Side-chain preferences of a minibinder against KhpA

A lone phenylalanine is the only aromatic residue in the binding site considered here, a largely helical surface of the RNA-binding protein KhpA from a Chloroflexota bacterium. Aliphatic side chains lie near it, and several arginines border the site. All structures and binding outcomes described here are computed predictions, and none has been measured.

The target sequence is MRPRGFARAPIVPAADQFCLNVSRLVVGDPGNLRVSSVEGPNLVVIELSAPPDDIGRLVGRDGRTIGAVRVLADALAQRLGKRVIVDVQPVLRSNGPHG

The starting binder, a 94-residue helical protein, is GLSEEEKREKLIKAVEGRISVLKAIYEELSDPEARENQRIRIESLESIRDFLKSEEFPALFSRNSDKVSKALGELASEALIRYREENLRRLEAQ

Backbone model:
Amino acid sequence: MRPRGFARAPIVPAADQFCLNVSRLVVGDPGNLRVSSVEGPNLVVIELSAPPDDIGRLVGRDGRTIGAVRVLADALAQRLGKRVIVDVQPVLRSNGPHG
Amino acid sequence: GLSEEEKREKLIKAVEGRISVLKAIYEELSDPEARENQRIRIESLESIRDFLKSEEFPALFSRNSDKVSKALGELASEALIRYREENLRRLEAQ
């Protein structure tokens, strides 16, 4: 039995969790991929943060990969009556230039 | 090209391959925090696999089957590339 406090993962995931899970398929460093979202009544804004080396992989040639993620995420949000925006950002590093 | 079902199966195979690689890495990790993060990643991919295999997946996306098929094809291709690169890196690290 899993520890108390974990909600069971639904078979049909929320759009932000889906974006994270699918993006983990296409990046080289899935352990450092992060998601955040803000959900309103008609819109979910999802931000995916990835290491710089993975931004290109996540976007894909001519945006085709992130476009595919957006199509699937939008289909999930539509079943709840919502639109979705998916943005990709590099990992925010307060001391990145020092490394 | 590939049917929606064939693209779905291709994506499932890619996810299962990635899970297998990540589990092999997990067995070599000793740091408890690293093991927990890897366990969570594996569980995330297993949830995707289960969703892709479920009866709910085709019904959810059937209304946009052309767009869905194209999206699945793009993701399946990218996932296979990532799996091959990850497996090559693992072998090179030996």

The binder's second helix sets Phe51 against the target's Phe18 and its Ile11–Pro13 loop, and Ile48 against target Asn21 and Val22. Its fourth helix carries Ala71, Leu75 and Arg82 across target Ala68, Val22 and Val26, respectively. Each mutant is built on and compared with the reference, the best design up to that point.

The mutant combining S47N, F61I and E74L ranks higher than the starting design. Leu74 keeps the glutamate's contact with target Arg64 and also reaches target Ala68, plausibly extending the nonpolar interface. Asn47 only grazes the target and Ile61 makes no lasting contact, but the credit cannot be apportioned. This mutant becomes the reference.

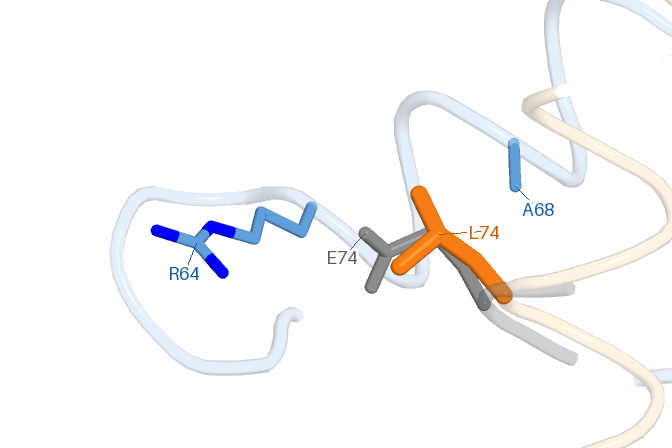
E74L beside target Arg64 and Ala68, with the old side chain in gray, the new one in orange and target residues in blue. Each close-up shows one of several predicted models, with close polar atoms joined by dashes; only those that persist from model to model count as bonds in the text.

R18Q gives a poorer predicted binder. The binder's Arg18, on the first helix, rests against target Leu25, whereas glutamine finds no stable partner. The shorter side chain may lack the necessary reach, and arginine is retained.

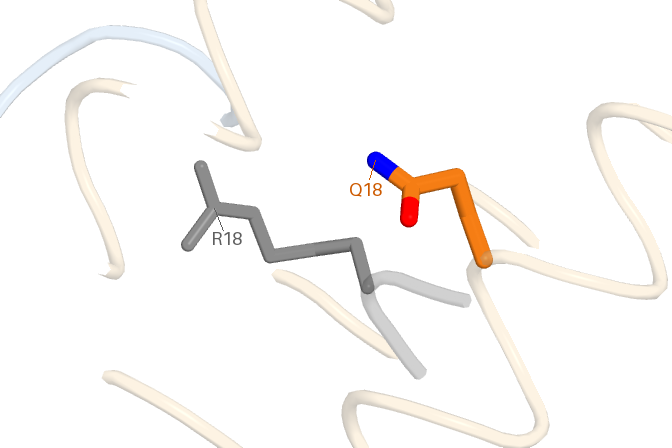
R18Q, with the old binder laid onto the new pose and no target residue close enough to draw.

With E56S, L75N and R82T together, the predicted effect is strongly negative, and no reliable binding mode emerges. Serine cannot reproduce Glu56's salt bridge to target Arg79, asparagine brings a polar amide to the hydrophobic patch around target Val22 and Leu72, and threonine is much shorter than Arg82. Any of these could contribute.

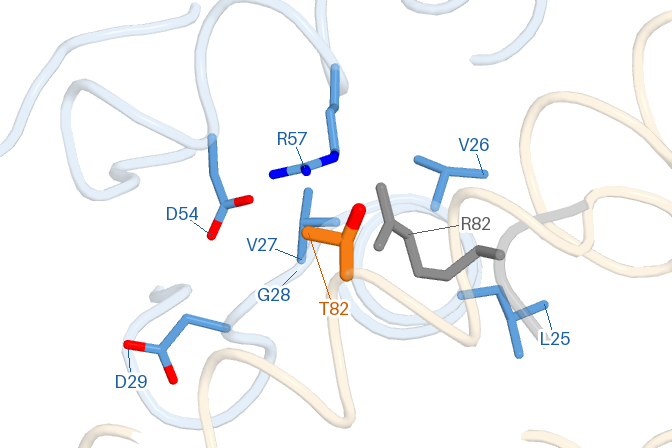
R82T laid onto the earlier design's pose, near target Leu25 to Asp29, Asp54 and Arg57.

The pair K67R and R82Y ranks far lower. Arg67 settles against target Val71, which lysine only brushes. Tyr82 still meets target Val26, Val27 and Arg57 but loses Leu25. Although it removes a positive charge from beside Arg57, any relief is evidently outweighed, and the contacts do little to explain so large a drop.

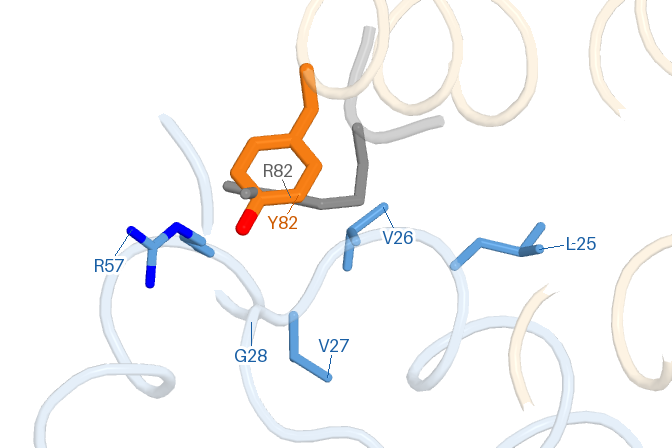
R82Y beside target Leu25 to Gly28 and Arg57.

R18Y is predicted to be harmful. Like glutamine, tyrosine fails to hold the contact with target Leu25. Bulk alone therefore seems insufficient here, and arginine's long, flexible chain is probably what suits the position.

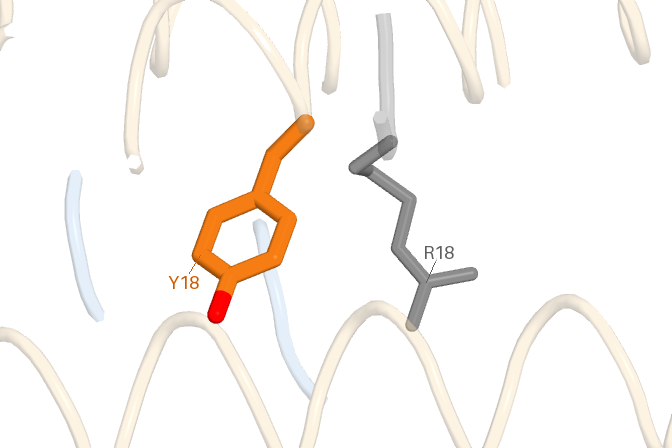
R18Y, with the old binder laid onto the new pose and no target residue within drawing range.

Combining A71I with R82W yields a much poorer predicted binder. Ile71 touches the same target residues as alanine, Ala68, Val71 and Leu72, while Trp82 has no persistent contact. The binder shifts, and its Leu75 leaves target Val22. Crowding at position 71, loss of the arginine, or both may be responsible.

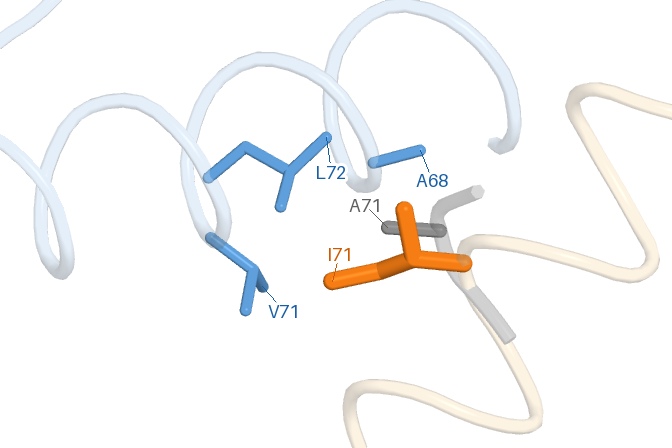
A71I against target Ala68, Val71 and Leu72.

For N47E, the predicted effect is negative. Asparagine skims target Ile11, and glutamate skims target Asn21 without forming a salt bridge. The binder's neighboring Ile48 loses target Pro13 and Phe18, so the cost may be indirect.

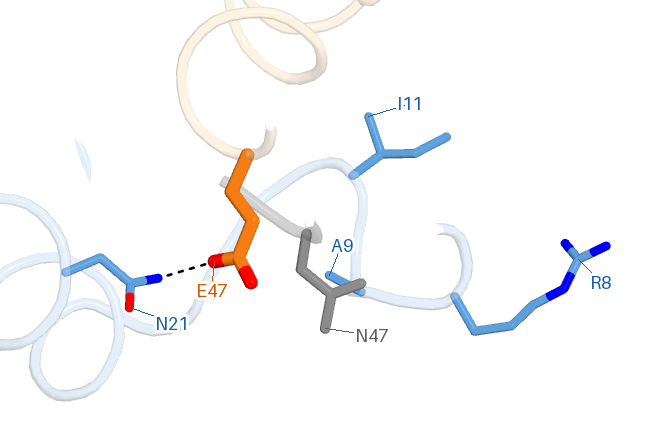
N47E near target Arg8, Ala9, Ile11 and Asn21.

I48K ranks far lower, and the complex can no longer be modelled with confidence. In the reference, Ile48 lies against target Pro13, Phe18 and Asn21. Lysine would bring a charge into this largely nonpolar recess, probably giving up water with no acidic partner to compensate.

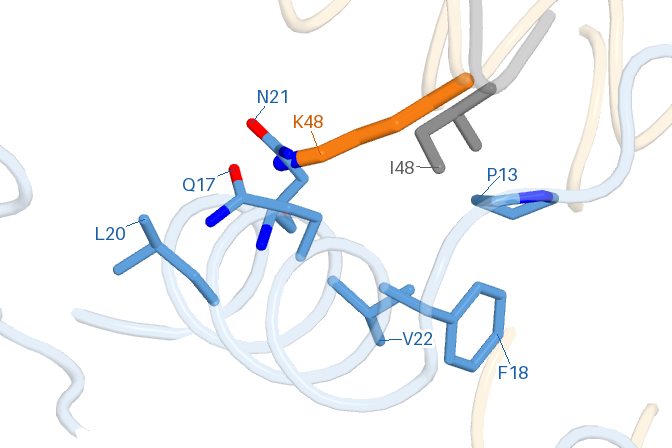
I48K laid onto the earlier design's pose, among target Pro13, Gln17, Phe18 and Leu20 to Val22.

A14F makes a poorer predicted binder. Ala14, on the first helix, lightly touches target Leu25, but the phenyl ring gains no steady contact. The binder instead moves, parting its Arg18 from Leu25 and its Ile48 from target Pro13 and Phe18, which suggests that the ring is hard to accommodate in the original arrangement.

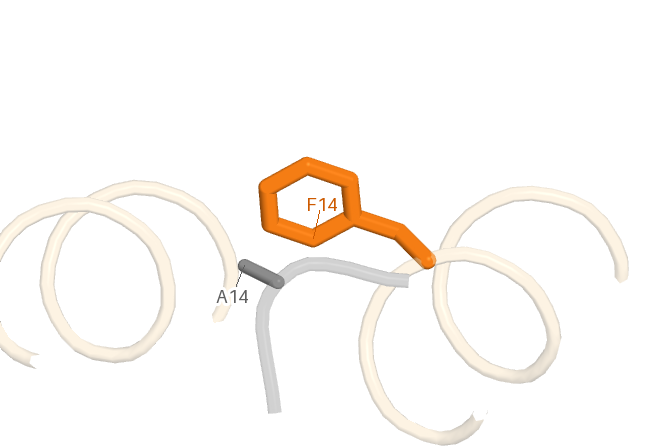
A14F, with the old binder laid onto the new pose and no target residue near enough to show.

Together, I48W, L60Y and R82T are predicted to be very harmful. Trp48 exchanges target Pro13 for Val22, and Tyr60 adds a hydrogen bond to the backbone of target Leu72. Thr82 bonds to the backbone of target Val26 but gives up Leu25, Val27 and Arg57. New hydrogen bonds thus do not guarantee improvement, though the loss cannot be assigned to one substitution.

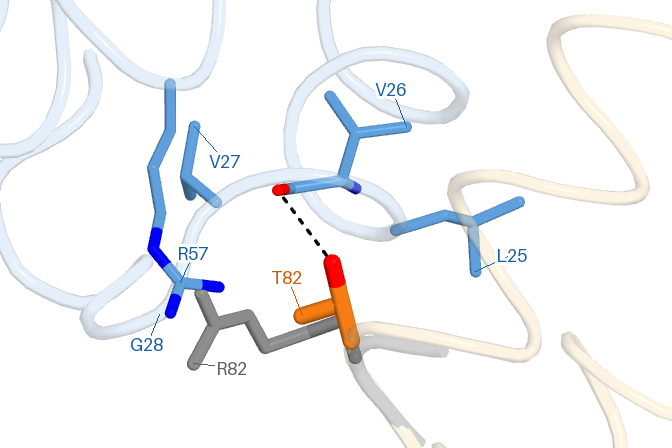
R82T beside target Leu25 to Gly28 and Arg57.

The mutant bearing I48R and A71W ranks far lower and has no dependable docked structure. Arginine, like lysine, puts a charge where Ile48 meets target Phe18. Tryptophan would need far more room than Ala71 occupies against the target helix bearing Ala68 and Leu72. Either could be disruptive.

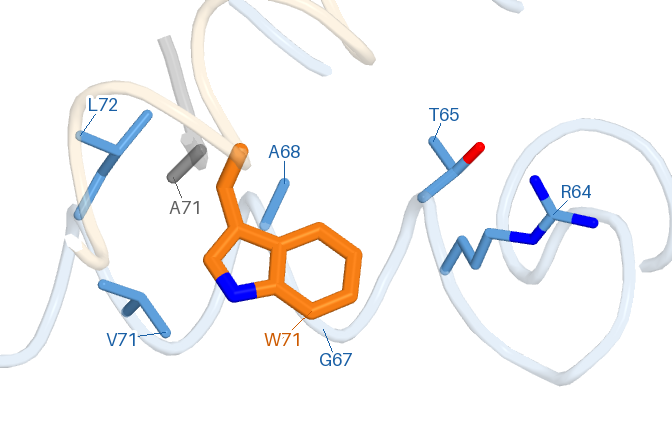
A71W near target Arg64, Thr65, Gly67, Ala68, Val71 and Leu72.

F51M, E56W and L75M jointly have a large negative predicted effect. Met51 touches target Phe18 in place of Val12, Pro13 and Leu76. Trp56 spreads over the target loop at the expense of the salt bridge to Arg79, and Met75 trades target Leu72 for Val26 and Thr65. The binder is displaced, so these new contacts apparently do not replace the original fit.

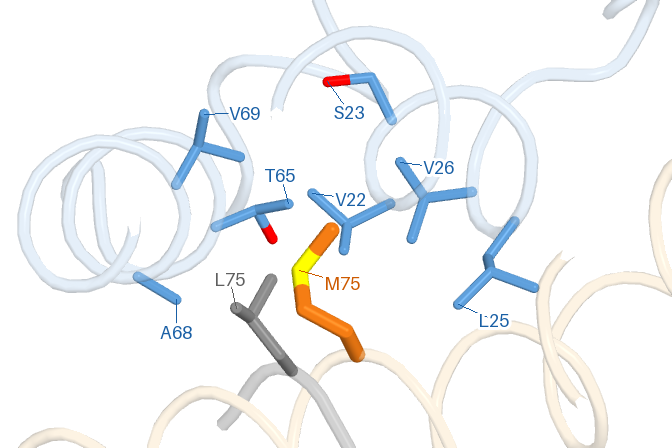
L75M beside target Val22, Ser23, Leu25, Val26, Thr65, Ala68 and Val69.

On its own, L75M ranks lower, though by less than the triple mutant. Methionine keeps target Val22, Ala68 and Val69 and swaps Leu72 for Thr65. Since both side chains are hydrophobic, leucine's compact, branched shape may be the better match.

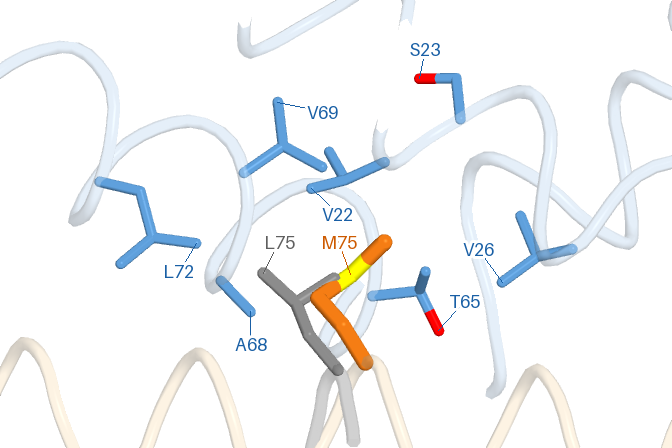
L75M beside target Val22, Ser23, Val26, Thr65, Ala68, Val69 and Leu72.

A14G, R41Q and F51M together give a much poorer predicted binder. Gln41 replaces a positive charge near target Arg24 with a hydrogen bond to the backbone of target Val27, seemingly a favorable trade. However, Met51 again loses target Val12 and Leu76, and Gly14 gives up a faint contact with Leu25 and may loosen its helix. Their separate effects are unresolved.

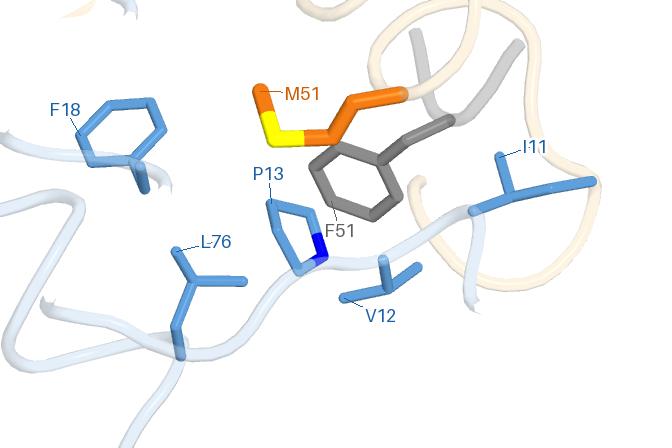
F51M among target Ile11 to Pro13, Phe18 and Leu76.

L60V with N87K is predicted to be helpful. Leu60, on the third helix, touches target Leu76, and the smaller valine also meets target Val12 and Arg79, perhaps by letting the helix sit closer. Position 87 has no steady contact before or after, so Val60 is the likelier cause, although it is not tested alone. Both substitutions enter the reference.

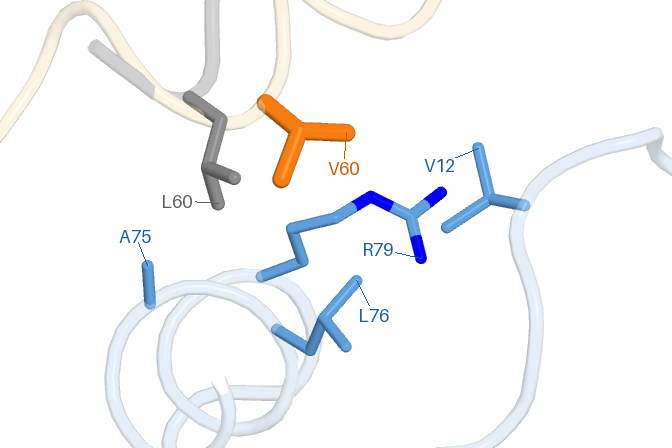
L60V among target Val12, Ala75, Leu76 and Arg79.

With I61V, the design ranks higher. Isoleucine makes no lasting contact, whereas valine grazes target Leu72 and Ala75, and the adjacent Val60 now packs against that alanine too. Removing one carbon may let the third helix nestle more snugly. Val61 is carried forward.

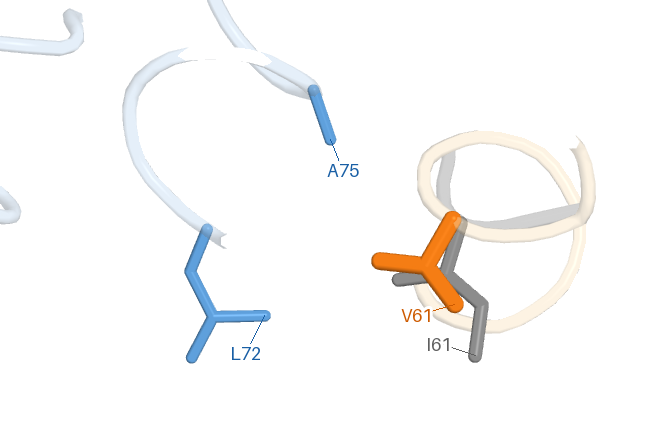
I61V near target Leu72 and Ala75.

The combination of R18L, R41H and F51Q ranks far lower, leaving the binder's placement uncertain. Leucine cannot make Arg18's hydrogen bonds to the backbone of target Arg24 and Leu25. Glutamine replaces the ring that spans the target's loop, Phe18 and Leu76 with a polar group. Histidine should lessen the repulsion from Arg24, but any benefit is hidden.

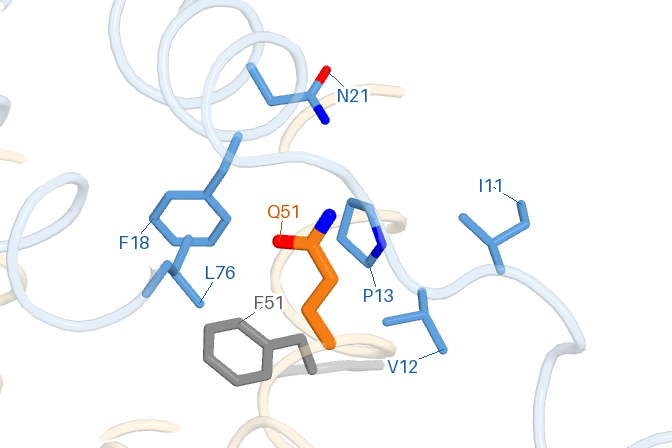
F51Q near target Ile11 to Pro13, Phe18, Asn21 and Leu76.

The best design overall carries S47N, L60V, F61V, E74L and N87K. It is a far better predicted binder than the starting design, and its interface is modelled with confidence.

Its sequence is GLSEEEKREKLIKAVEGRISVLKAIYEELSDPEARENQRIRIESLENIRDFLKSEEFPAVVSRNSDKVSKALGLLASEALIRYREEKLRRLEAQ

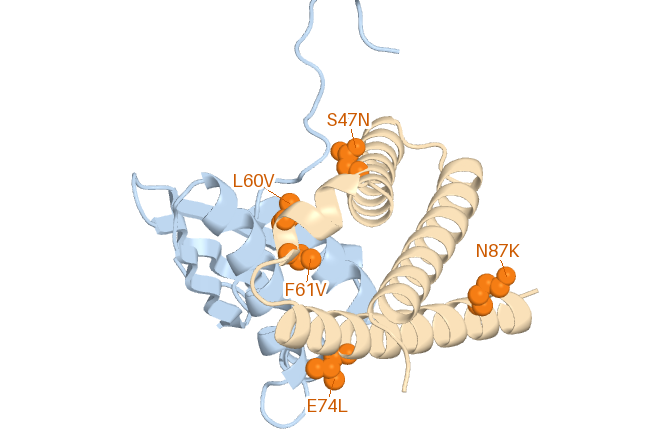
The final complex, with the target in pale blue, the binder in pale orange and side chains that differ from the start as orange spheres.

The predictions favor a close-fitting hydrophobic interface. On the binder, this means isoleucine at 48 and phenylalanine at 51 around target Phe18 and the loop, and leucine at 75 against target Val22 and Ala68. Compact valines at 60 and 61 suit the surface near target Ala75, while alanine at 71 and leucine at 74 adjoin target Ala68. Arginine is preferred at 18, reaching target Leu25, and apparently at 82, beside target Val26, despite the nearby positive charge. The evidence for 51, 60, 71, 74 and 82 comes only from combined substitutions. The predictions disfavor positive charge at 48, glutamate at 47, phenylalanine at 14, methionine at 75, and glutamine or tyrosine at 18. More tentatively, they argue against enlarging Ala71 or replacing Phe51 or Arg82.